User: How can a nanobody grip a site that mixes greasy side chains, which favor burial, with charged groups, which are costly to take out of water? The target is a GNAT-family acetyltransferase from Ruminococcus.

Target sequence: MTILQTERLLLRPLAPTDFTAFRTFAADGELTKYMLFYPLEQEAELHTFLQNAAQAWNSLFPQTYEFAVLRKAELLGTVTLEYMTPEQGMLGWLFRADAHGKGYATEAAKAVVEWCREKLPYRTLVACCDARNAASERVMQRIGMHFSETGSRTYPQTGETAEERTYIMTL

Starting nanobody: QLQLVESGGGLVQAGGSLRLSCTASGSSNVMGWFRQGPGKEREFVAVINLYIGKTYYVDSVKGRFTISRDNAKNTLYLQMNSLKSEDTAVYYCAADLARETSSGDYWGKGTRVTVSS

In silico complex, binder last:
């Protein structure tokens, strides 16, 4: 079982037993307004997400790594590493509102970057955000990513098209 | 490298039905259908996110179109009922849409649907 430890945080596989804590932020519409496919408001959606995250960890060649991020046994958020190509992965994160502004996302994401450098064959990492999501963009900058390109995204929930910013890091 | 091959397009009268298929050479958790009508930009039609078990549709097709996936065959479907002339377009299958970065998406070559009145 993969376990990462930082100065303040423990990262482990996100699991179905995290349902109650995960729901508190994954189902929050305001918190997730700049995320595709969120909020996860239905219990069935939350259960399916958590079962698939656990199954991906148990696969021989995981396509997605969902890390639970804990401080003193409390779930603060998640960091996601997703396969794009044999040499490229994509990072994402989602944290509780009361965990913002304390450097937790940066600290957790750096740990996942280092784990990825040591354990996976990726040569680059990518992260994307809605251009309005300044907080996520700051995390990308703080972990050492560089702006790459502007694009667009379409939110399936609303059909809204918005500007997307893409950052890249060489490993 | 994910390859996507669409089929099932054709000429159909208004009110009719078609089922589009998209066979993928590998798996993806997020797949969907987009379309481009004459003189229009490509638009979202339907997306399925298998990771969370959720489907999304553009308002104009809700209740008429159904997206589904046969995991054993790596085949994505779009069942199109009650077709209207406004549905005339080239329909594209796409994969890896969860990232929605311009460089990360995989697209098929498209299949033409023409709805005659």
């Amino acid at each position: 079982m993969t376990i990462l430890q930082t100065e303040r945080l423990l990262l482990r596989p996100l699991a179905p037993t995290d349902f109650t804590a995960f729901r508190t932020f994954a189902a929050d519409g305001e918190l997730t307004k700049y995320m595709l496919f969120y909020p996860l408001e239905q219990e069935a959606e939350l259960h399916t997400f958590l079962q698939n995250a656990a199954q991906a960890w148990n696969s021989l060649f995981p396509q997605t790594y969902e890390f639970a991020v804990l401080r003193k046994a409390e779930l603060l958020g998640t960091v996601t590493l997703e396969y794009m190509t044999p040499e490229q992965g994509m990072l994402g994160w989602l944290f509780r509102a009361d965990a913002h502004g304390k450097g937790y996302a940066t600290e957790a994401a750096k740990a996942v970057v280092e784990w990825c450098r040591e354990k996976l064959p990726y040569r680059t990492l990518v992260a994307c955000c809605d251009a309005r999501n300044a907080a996520s963009e700051r995390v990308m900058q703080r972990i050492g990513m560089h702006f790459s390109e502007t694009g667009s995204r379409t939110y399936p929930q609303t059909g809204e098209t918005a500007e997307e910013r893409t950052y890249i890091m060489t490993l | 490298q994910l390859q996507l091959v669409e089929s099932g397009g054709g000429l159909v009268q208004a009110g009719g039905s078609l089922r589009l298929s998209c066979t993928a050479s590998g798996s993806s958790n997020v797949m969907g259908w987009f379309r481009q009508g004459p003189g229009k930009e490509r638009e979202f039609v339907a997306v399925i996110n298998l990771y969370i078990g959720k489907t999304y549709y553009v308002d104009s097709v809700k209740g008429r179109f159904t997206i589904s996936r046969d995991n054993a065959k790596n085949t994505l479907y779009l069942q199109m009922n009650s077709l209207k002339s406004e549905d005339t377009a080239v329909y594209y299958c796409a994969a890896d849409l969860a990232r929605e970065t311009s460089s990360g998406d995989y697209w098929g070559k498209g299949t033409r649907v023409t709805v005659s009145s």

Reply: It has to fit the nonpolar surface while compensating any polar groups it buries. Every structure and binding outcome here comes from computation rather than experiment. Numbering is sequential along each chain, not an antibody scheme. Each trial makes substitutions in the best nanobody so far, called the reference. The starting design has no reliably predicted pose.

User: Gain, loss or no change from p.Lys54Ile?

Reply: A predicted loss. The binder trades a flexible, positive side chain for a branched hydrocarbon. Neither version docks convincingly, so contacts cannot explain the result.

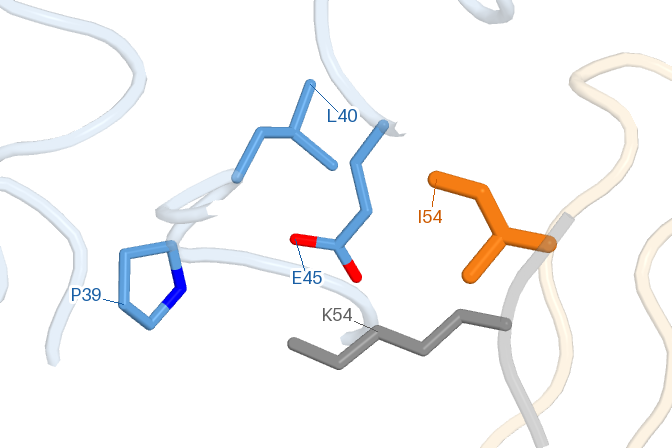
The p.Lys54Ile site, with the old side chain gray, the new one orange, and target Pro39, Leu40 and Glu45 blue. Throughout, dashed lines are the polar contacts of just the one model drawn; a bond that most other predictions lack is treated as absent in the text.

User: Does p.Ile52Asn hold the target more firmly than the reference does?

Reply: No, less firmly, by prediction. A polar amide replaces a nonpolar side chain, but with both poses uncertain, the structural cause is unknown.

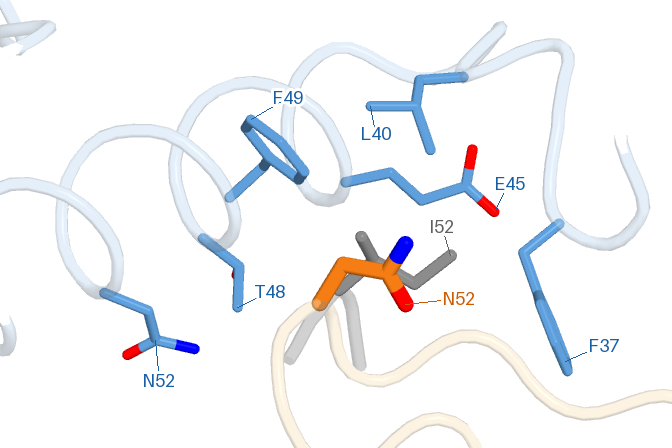
The p.Ile52Asn site with target Phe37, Leu40 and Phe49.

User: Should p.Glu100Arg go into affinity maturation?

Reply: Yes; predicted binding improves greatly, and this becomes the reference. A credible pose emerges, with binder Arg100 forming a salt bridge to target Glu164. The old glutamate was plausibly repelled by this acidic region, so removing its negative charge may matter as much as adding a positive one.

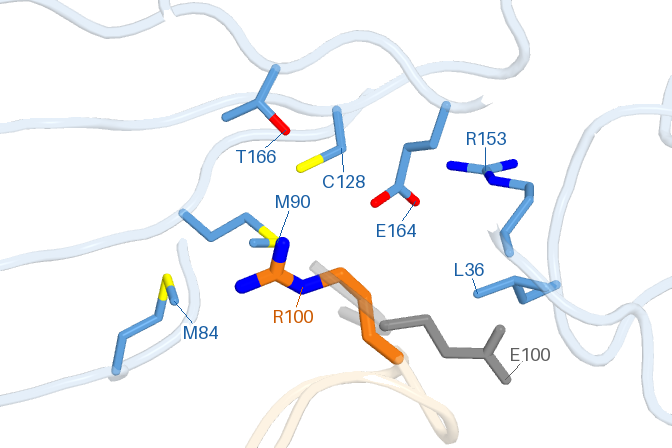
The p.Glu100Arg site with target Met90, Arg153 and Glu164.

User: True or false: p.Asn49Val/p.Arg99Ile would favor binding over the reference.

Reply: False; it is expected to disfavor binding strongly. In the reference, binder Asn49 rests against target Phe37, while Arg99 only grazes the target, including Glu82 and Met90. With two branched hydrocarbons in their place, the pose becomes uncertain, and either substitution could be responsible.

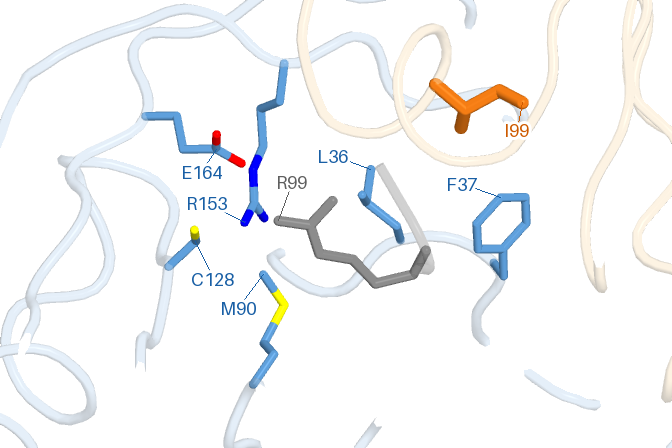
The p.Arg99Ile site, overlaid on the earlier pose, with target Leu36, Phe37 and Met90.

User: Characterise the effect of p.Lys54Ile now that the binder carries Arg100.

Reply: Very unfavorable to modelled binding. Binder Lys54 lies against target Glu45 and forms a salt bridge with it. Isoleucine cannot pair with that carboxylate, which may be why the variant has no dependable pose.

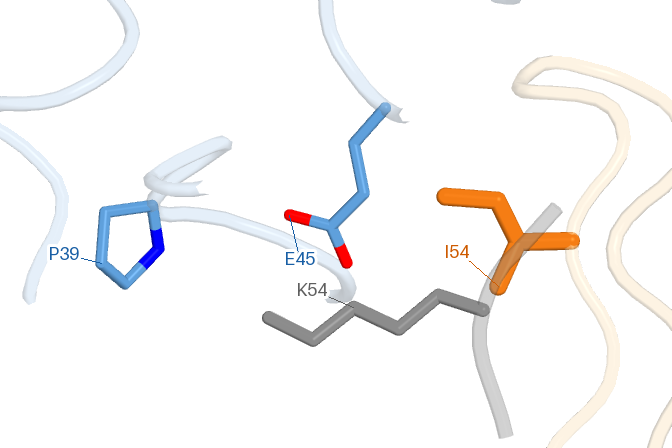
The p.Lys54Ile site with target Pro39 and Glu45.

User: Is binding preserved, improved or reduced following p.Ile52Arg?

Reply: Sharply reduced, in the prediction. Binder Ile52 nestles against target Leu40 and Phe49, whereas the arginine variant cannot be placed reliably. That greasy patch probably offers little compensation for burying a long, charged side chain.

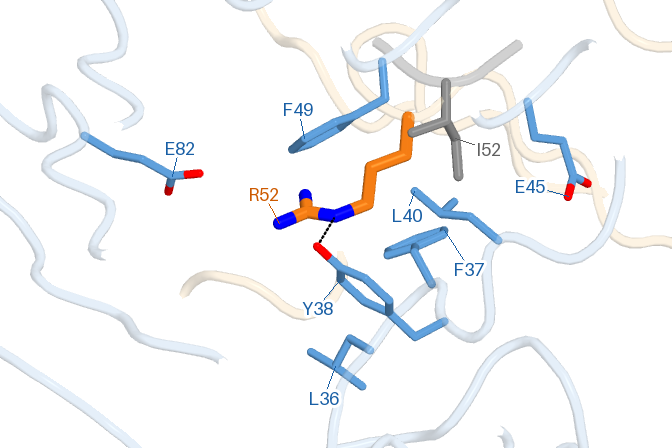
The p.Ile52Arg site with target Phe37, Leu40 and Phe49.

User: Gain, loss or no change from p.Ile52Leu/p.Tyr56Leu?

Reply: A large predicted loss, leaving no trustworthy pose. Leucine keeps binder position 52 nonpolar but changes its branching beside target Leu40 and Phe49. At 56 it removes a tyrosine that touches target Phe37, Pro156 and Gln157 and hydrogen-bonds to the Phe37 backbone. The two effects cannot be separated.

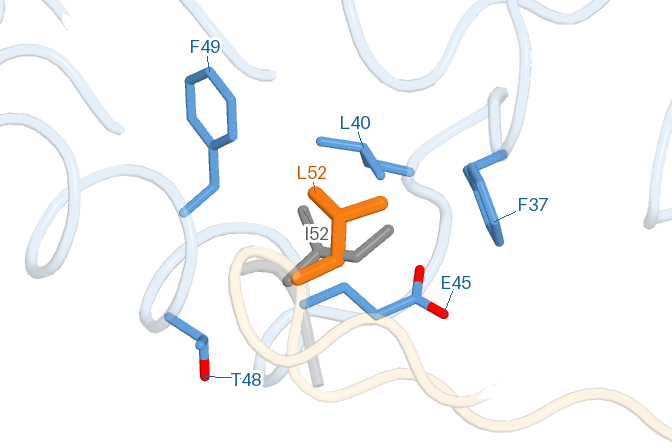
The p.Ile52Leu site with target Phe37, Leu40 and Phe49.

User: I'm curious whether p.Tyr51Phe/p.Ser102Phe leaves the target more firmly bound.

Reply: Yes, more firmly, as modelled, and both substitutions enter the reference. Binder Phe51 keeps the tyrosine's contacts with target Phe49, Asn52, Ala53 and Thr64, and its backbone bond to Asn52, but loses the hydrogen bond to the Ala53 backbone. Binder position 102 swaps a hydrogen bond to the target's Ser152 backbone for packing against Pro156. Extra nonpolar burial may outweigh the lost bonds, though neither substitution can be credited alone.

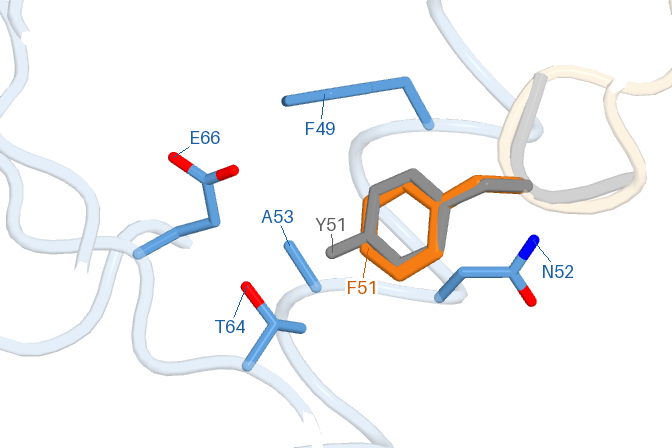
The p.Tyr51Phe site with target Phe49, Asn52, Ala53 and Thr64.

User: Does p.Val30Thr/p.Tyr56Thr belong in affinity maturation?

Reply: No; it seems to undermine predicted binding severely. Binder Thr30 touches target Phe37 as valine does. Thr56 still meets target Pro156 and Gln157 but loses both packing and hydrogen bonding to Phe37. The shorter reach is a plausible cause, although added polarity at 30 may contribute. A new bond from binder Lys54 to the target's Pro39 backbone does not compensate.

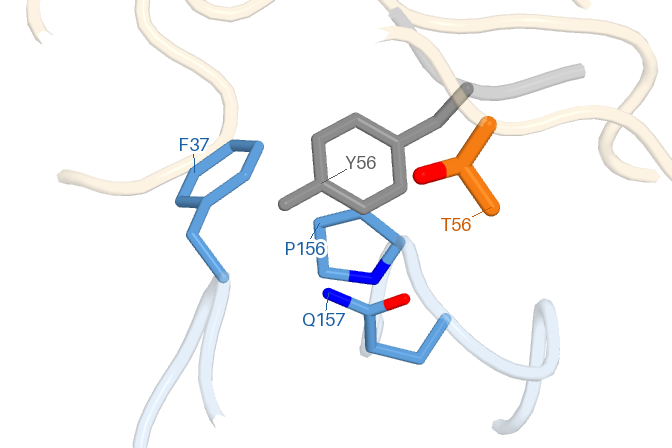
The p.Tyr56Thr site with target Phe37, Pro156 and Gln157.

User: True or false: p.Phe51Asp would favor binding.

Reply: False; computed binding is far weaker. The binder's backbone still bonds to target Asn52, but the ring's packing against Phe49, Asn52, Ala53 and Thor64 disappears. Tyrosine and phenylalanine both cover this patch, suggesting it needs a broad surface that a small carboxylate cannot supply.

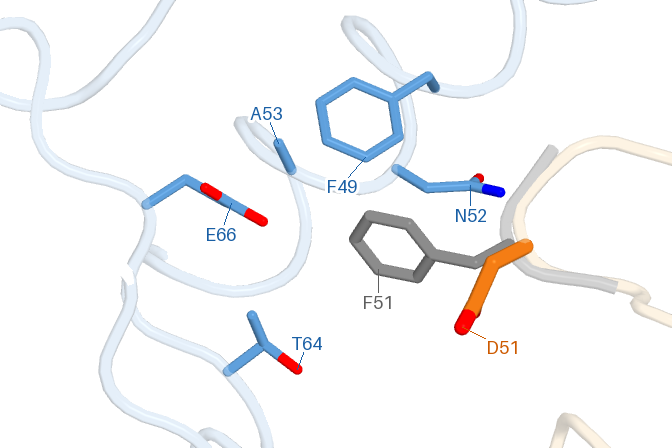
The p.Phe51Asp site with target Phe49, Asn52, Thr64 and Glu66.

User: How would you characterise p.Tyr56Arg/p.Thr101Tyr?

Reply: Unfavorable: predicted binding suffers. Binder Arg56 touches target Pro156 and Gln157 and bonds to their backbones, but loses Phe37. Binder position 101 shifts from target Arg153 to Leu36, while Lys54 gains bonds to the target backbone at Phe37 and Pro39. These bonds may not make up for the ring lost at 56, though the bulkier Tyr101 could also be at fault.

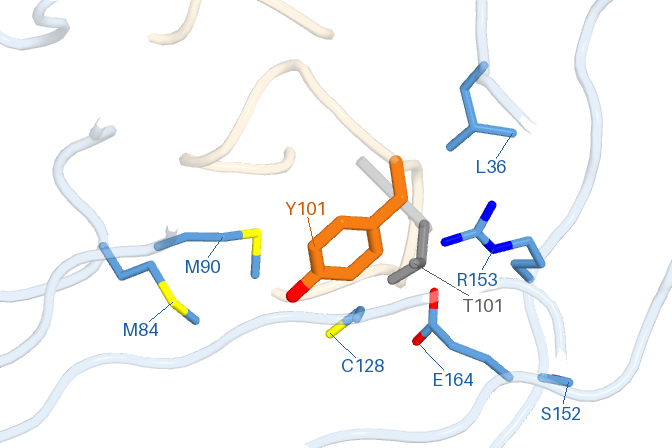
The p.Thr101Tyr site with target Leu36, Met90 and Arg153.

User: Does p.Arg99Tyr preserve, improve or reduce binding?

Reply: It greatly improves modelled binding and joins the reference. Binder Arg99 leans on target Met84 and Met90. Tyr99 instead settles against target Phe49, Thr64, Glu66, Thr80 and Glu82, hydrogen-bonding to Glu66 through its side chain and Glu82 through its backbone. A ring with a polar tip appears to suit this mixed surface. Binder Val47 also gains contact with target Pro156, and Lys54 bonds to the target backbone at Phe37 and Pro39.

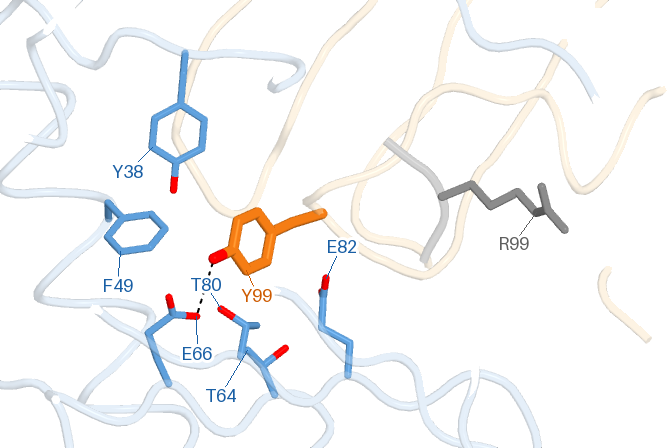
The p.Arg99Tyr site, with the old binder overlaid on the new pose, beside target Phe49, Glu66 and Glu82.

User: Gain, loss or no change from p.Tyr99Arg/p.Arg100Glu?

Reply: A large computed loss. Binder Arg99 forms salt bridges with target Glu66 and Glu82 but gives up most of the ring's packing. At binder position 100, arginine now touches target Thr80 and Gly92 and hydrogen-bonds with Glu82 and Trp93; glutamate moves to Met90 and Arg153. Binder Lys54 also loses its bonds to the target backbone. Each substitution reverses an earlier gain, so both may contribute.

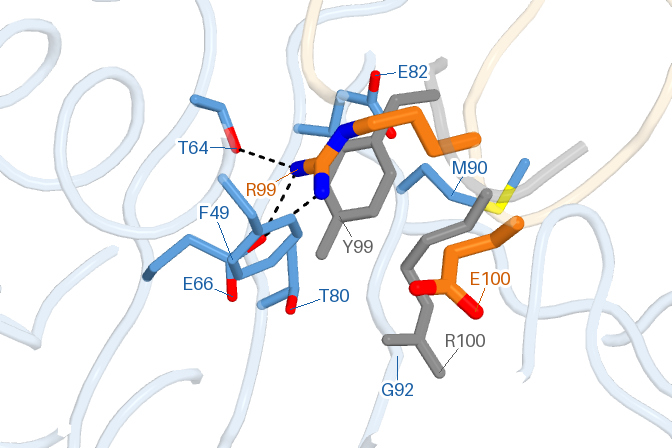
The p.Tyr99Arg/p.Arg100Glu sites with target Glu66, Thr80, Glu82 and Met90.

User: Is the target held more firmly with p.Phe102Gly?

Reply: No, far less firmly, by prediction. Binder Phe102 lies against target Phe37, Thr154 and Pro156 and pairs backbone to backbone with Thr154. Glycine keeps no stable contact, and binder Phe44 also loses target Thr154. Removing the ring probably both uncovers the patch and loosens the loop.

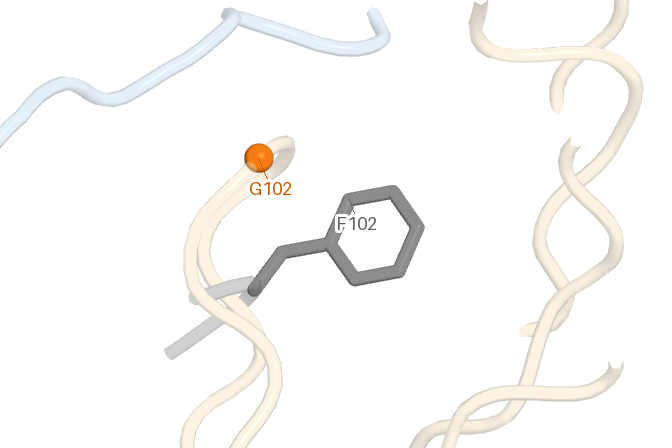
The p.Phe102Gly site, with the old binder overlaid on the new pose and no target residue near enough to draw.

User: Should p.Ser103Asp go into affinity maturation?

Reply: Optional; predicted binding is about the same, and the reference stays. Binder Ser103 only brushes target Ser152 and Glu164. Aspartate puts a like charge near Glu164 at no evident cost, perhaps because water screens it at the interface's edge.

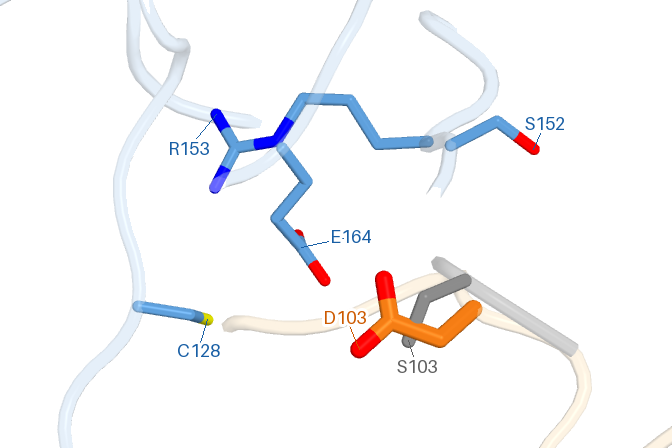
The p.Ser103Asp site with target Ser152, Arg153 and Glu164.

User: True or false: p.Arg100Met would favor binding.

Reply: False; expected binding is essentially unaffected, so arginine stays. Binder Met100 keeps the contacts with target Thr80 and Gly92 and its backbone bond to Glu82. It lacks arginine's bond to the target's Trp93 backbone but adds packing against Glu82 and Met90. In this pose, a long side chain without negative charge seems sufficient.

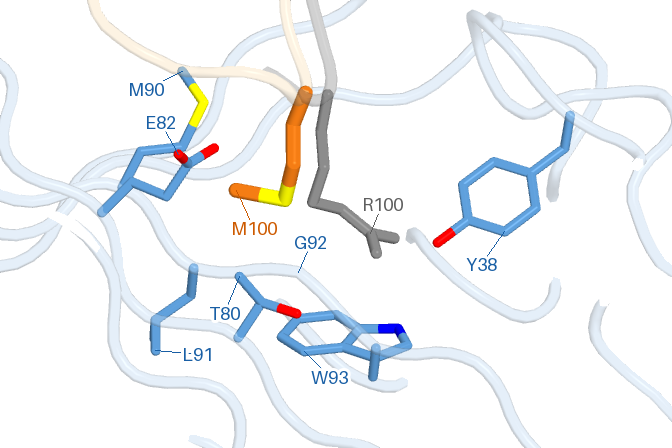
The p.Arg100Met site with target Thr80, Glu82, Met90 and Gly92.

User: Which design comes out best overall?

Reply: The one carrying p.Tyr51Phe/p.Arg99Tyr/p.Glu100Arg/p.Ser102Phe. Its interface is confidently modelled, and its predicted binding is far better than the start's.

Final nanobody: QLQLVESGGGLVQAGGSLRLSCTASGSSNVMGWFRQGPGKEREFVAVINLFIGKTYYVDSVKGRFTISRDNAKNTLYLQMNSLKSEDTAVYYCAADLAYRTFSGDYWGKGTRVTVSS

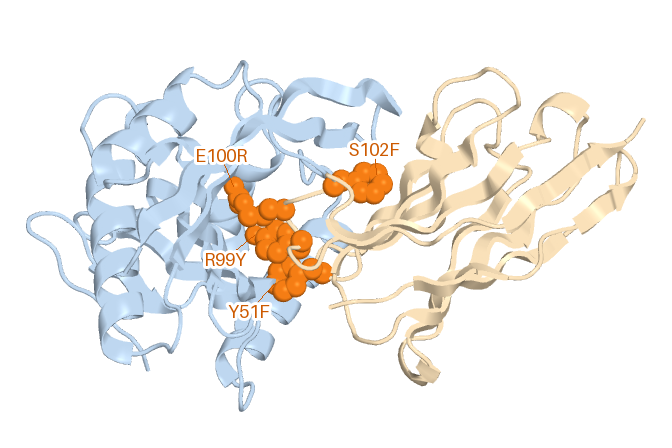
The final complex, with the target pale blue, the binder pale orange, and side chains that differ from the start as orange spheres.

User: What does this target want from a binder?

Reply: The predictions favor aromatic rings at four binder positions. Tyr99 reaches target Phe49 and Glu66, Phe51 covers the patch around target Phe49 and Ala53, and Tyr56 and Phe102 both meet target Phe37 and Pro156. They also favor nonpolar Ile52 against target Leu40, Lys54 paired with target Glu45, and arginine or methionine at binder position 100. Binder Val30 and Asn49 touch target Phe37, though neither is tested alone, and position 103 tolerates aspartate.

They argue against acidic side chains at binder positions 51 and 100, polar or charged replacements at 52, losing the charge at 54, and removing those rings, although the evidence at 56 comes only from paired substitutions. In these models, extra salt bridges or hydrogen bonds do not rescue variants that give up aromatic packing.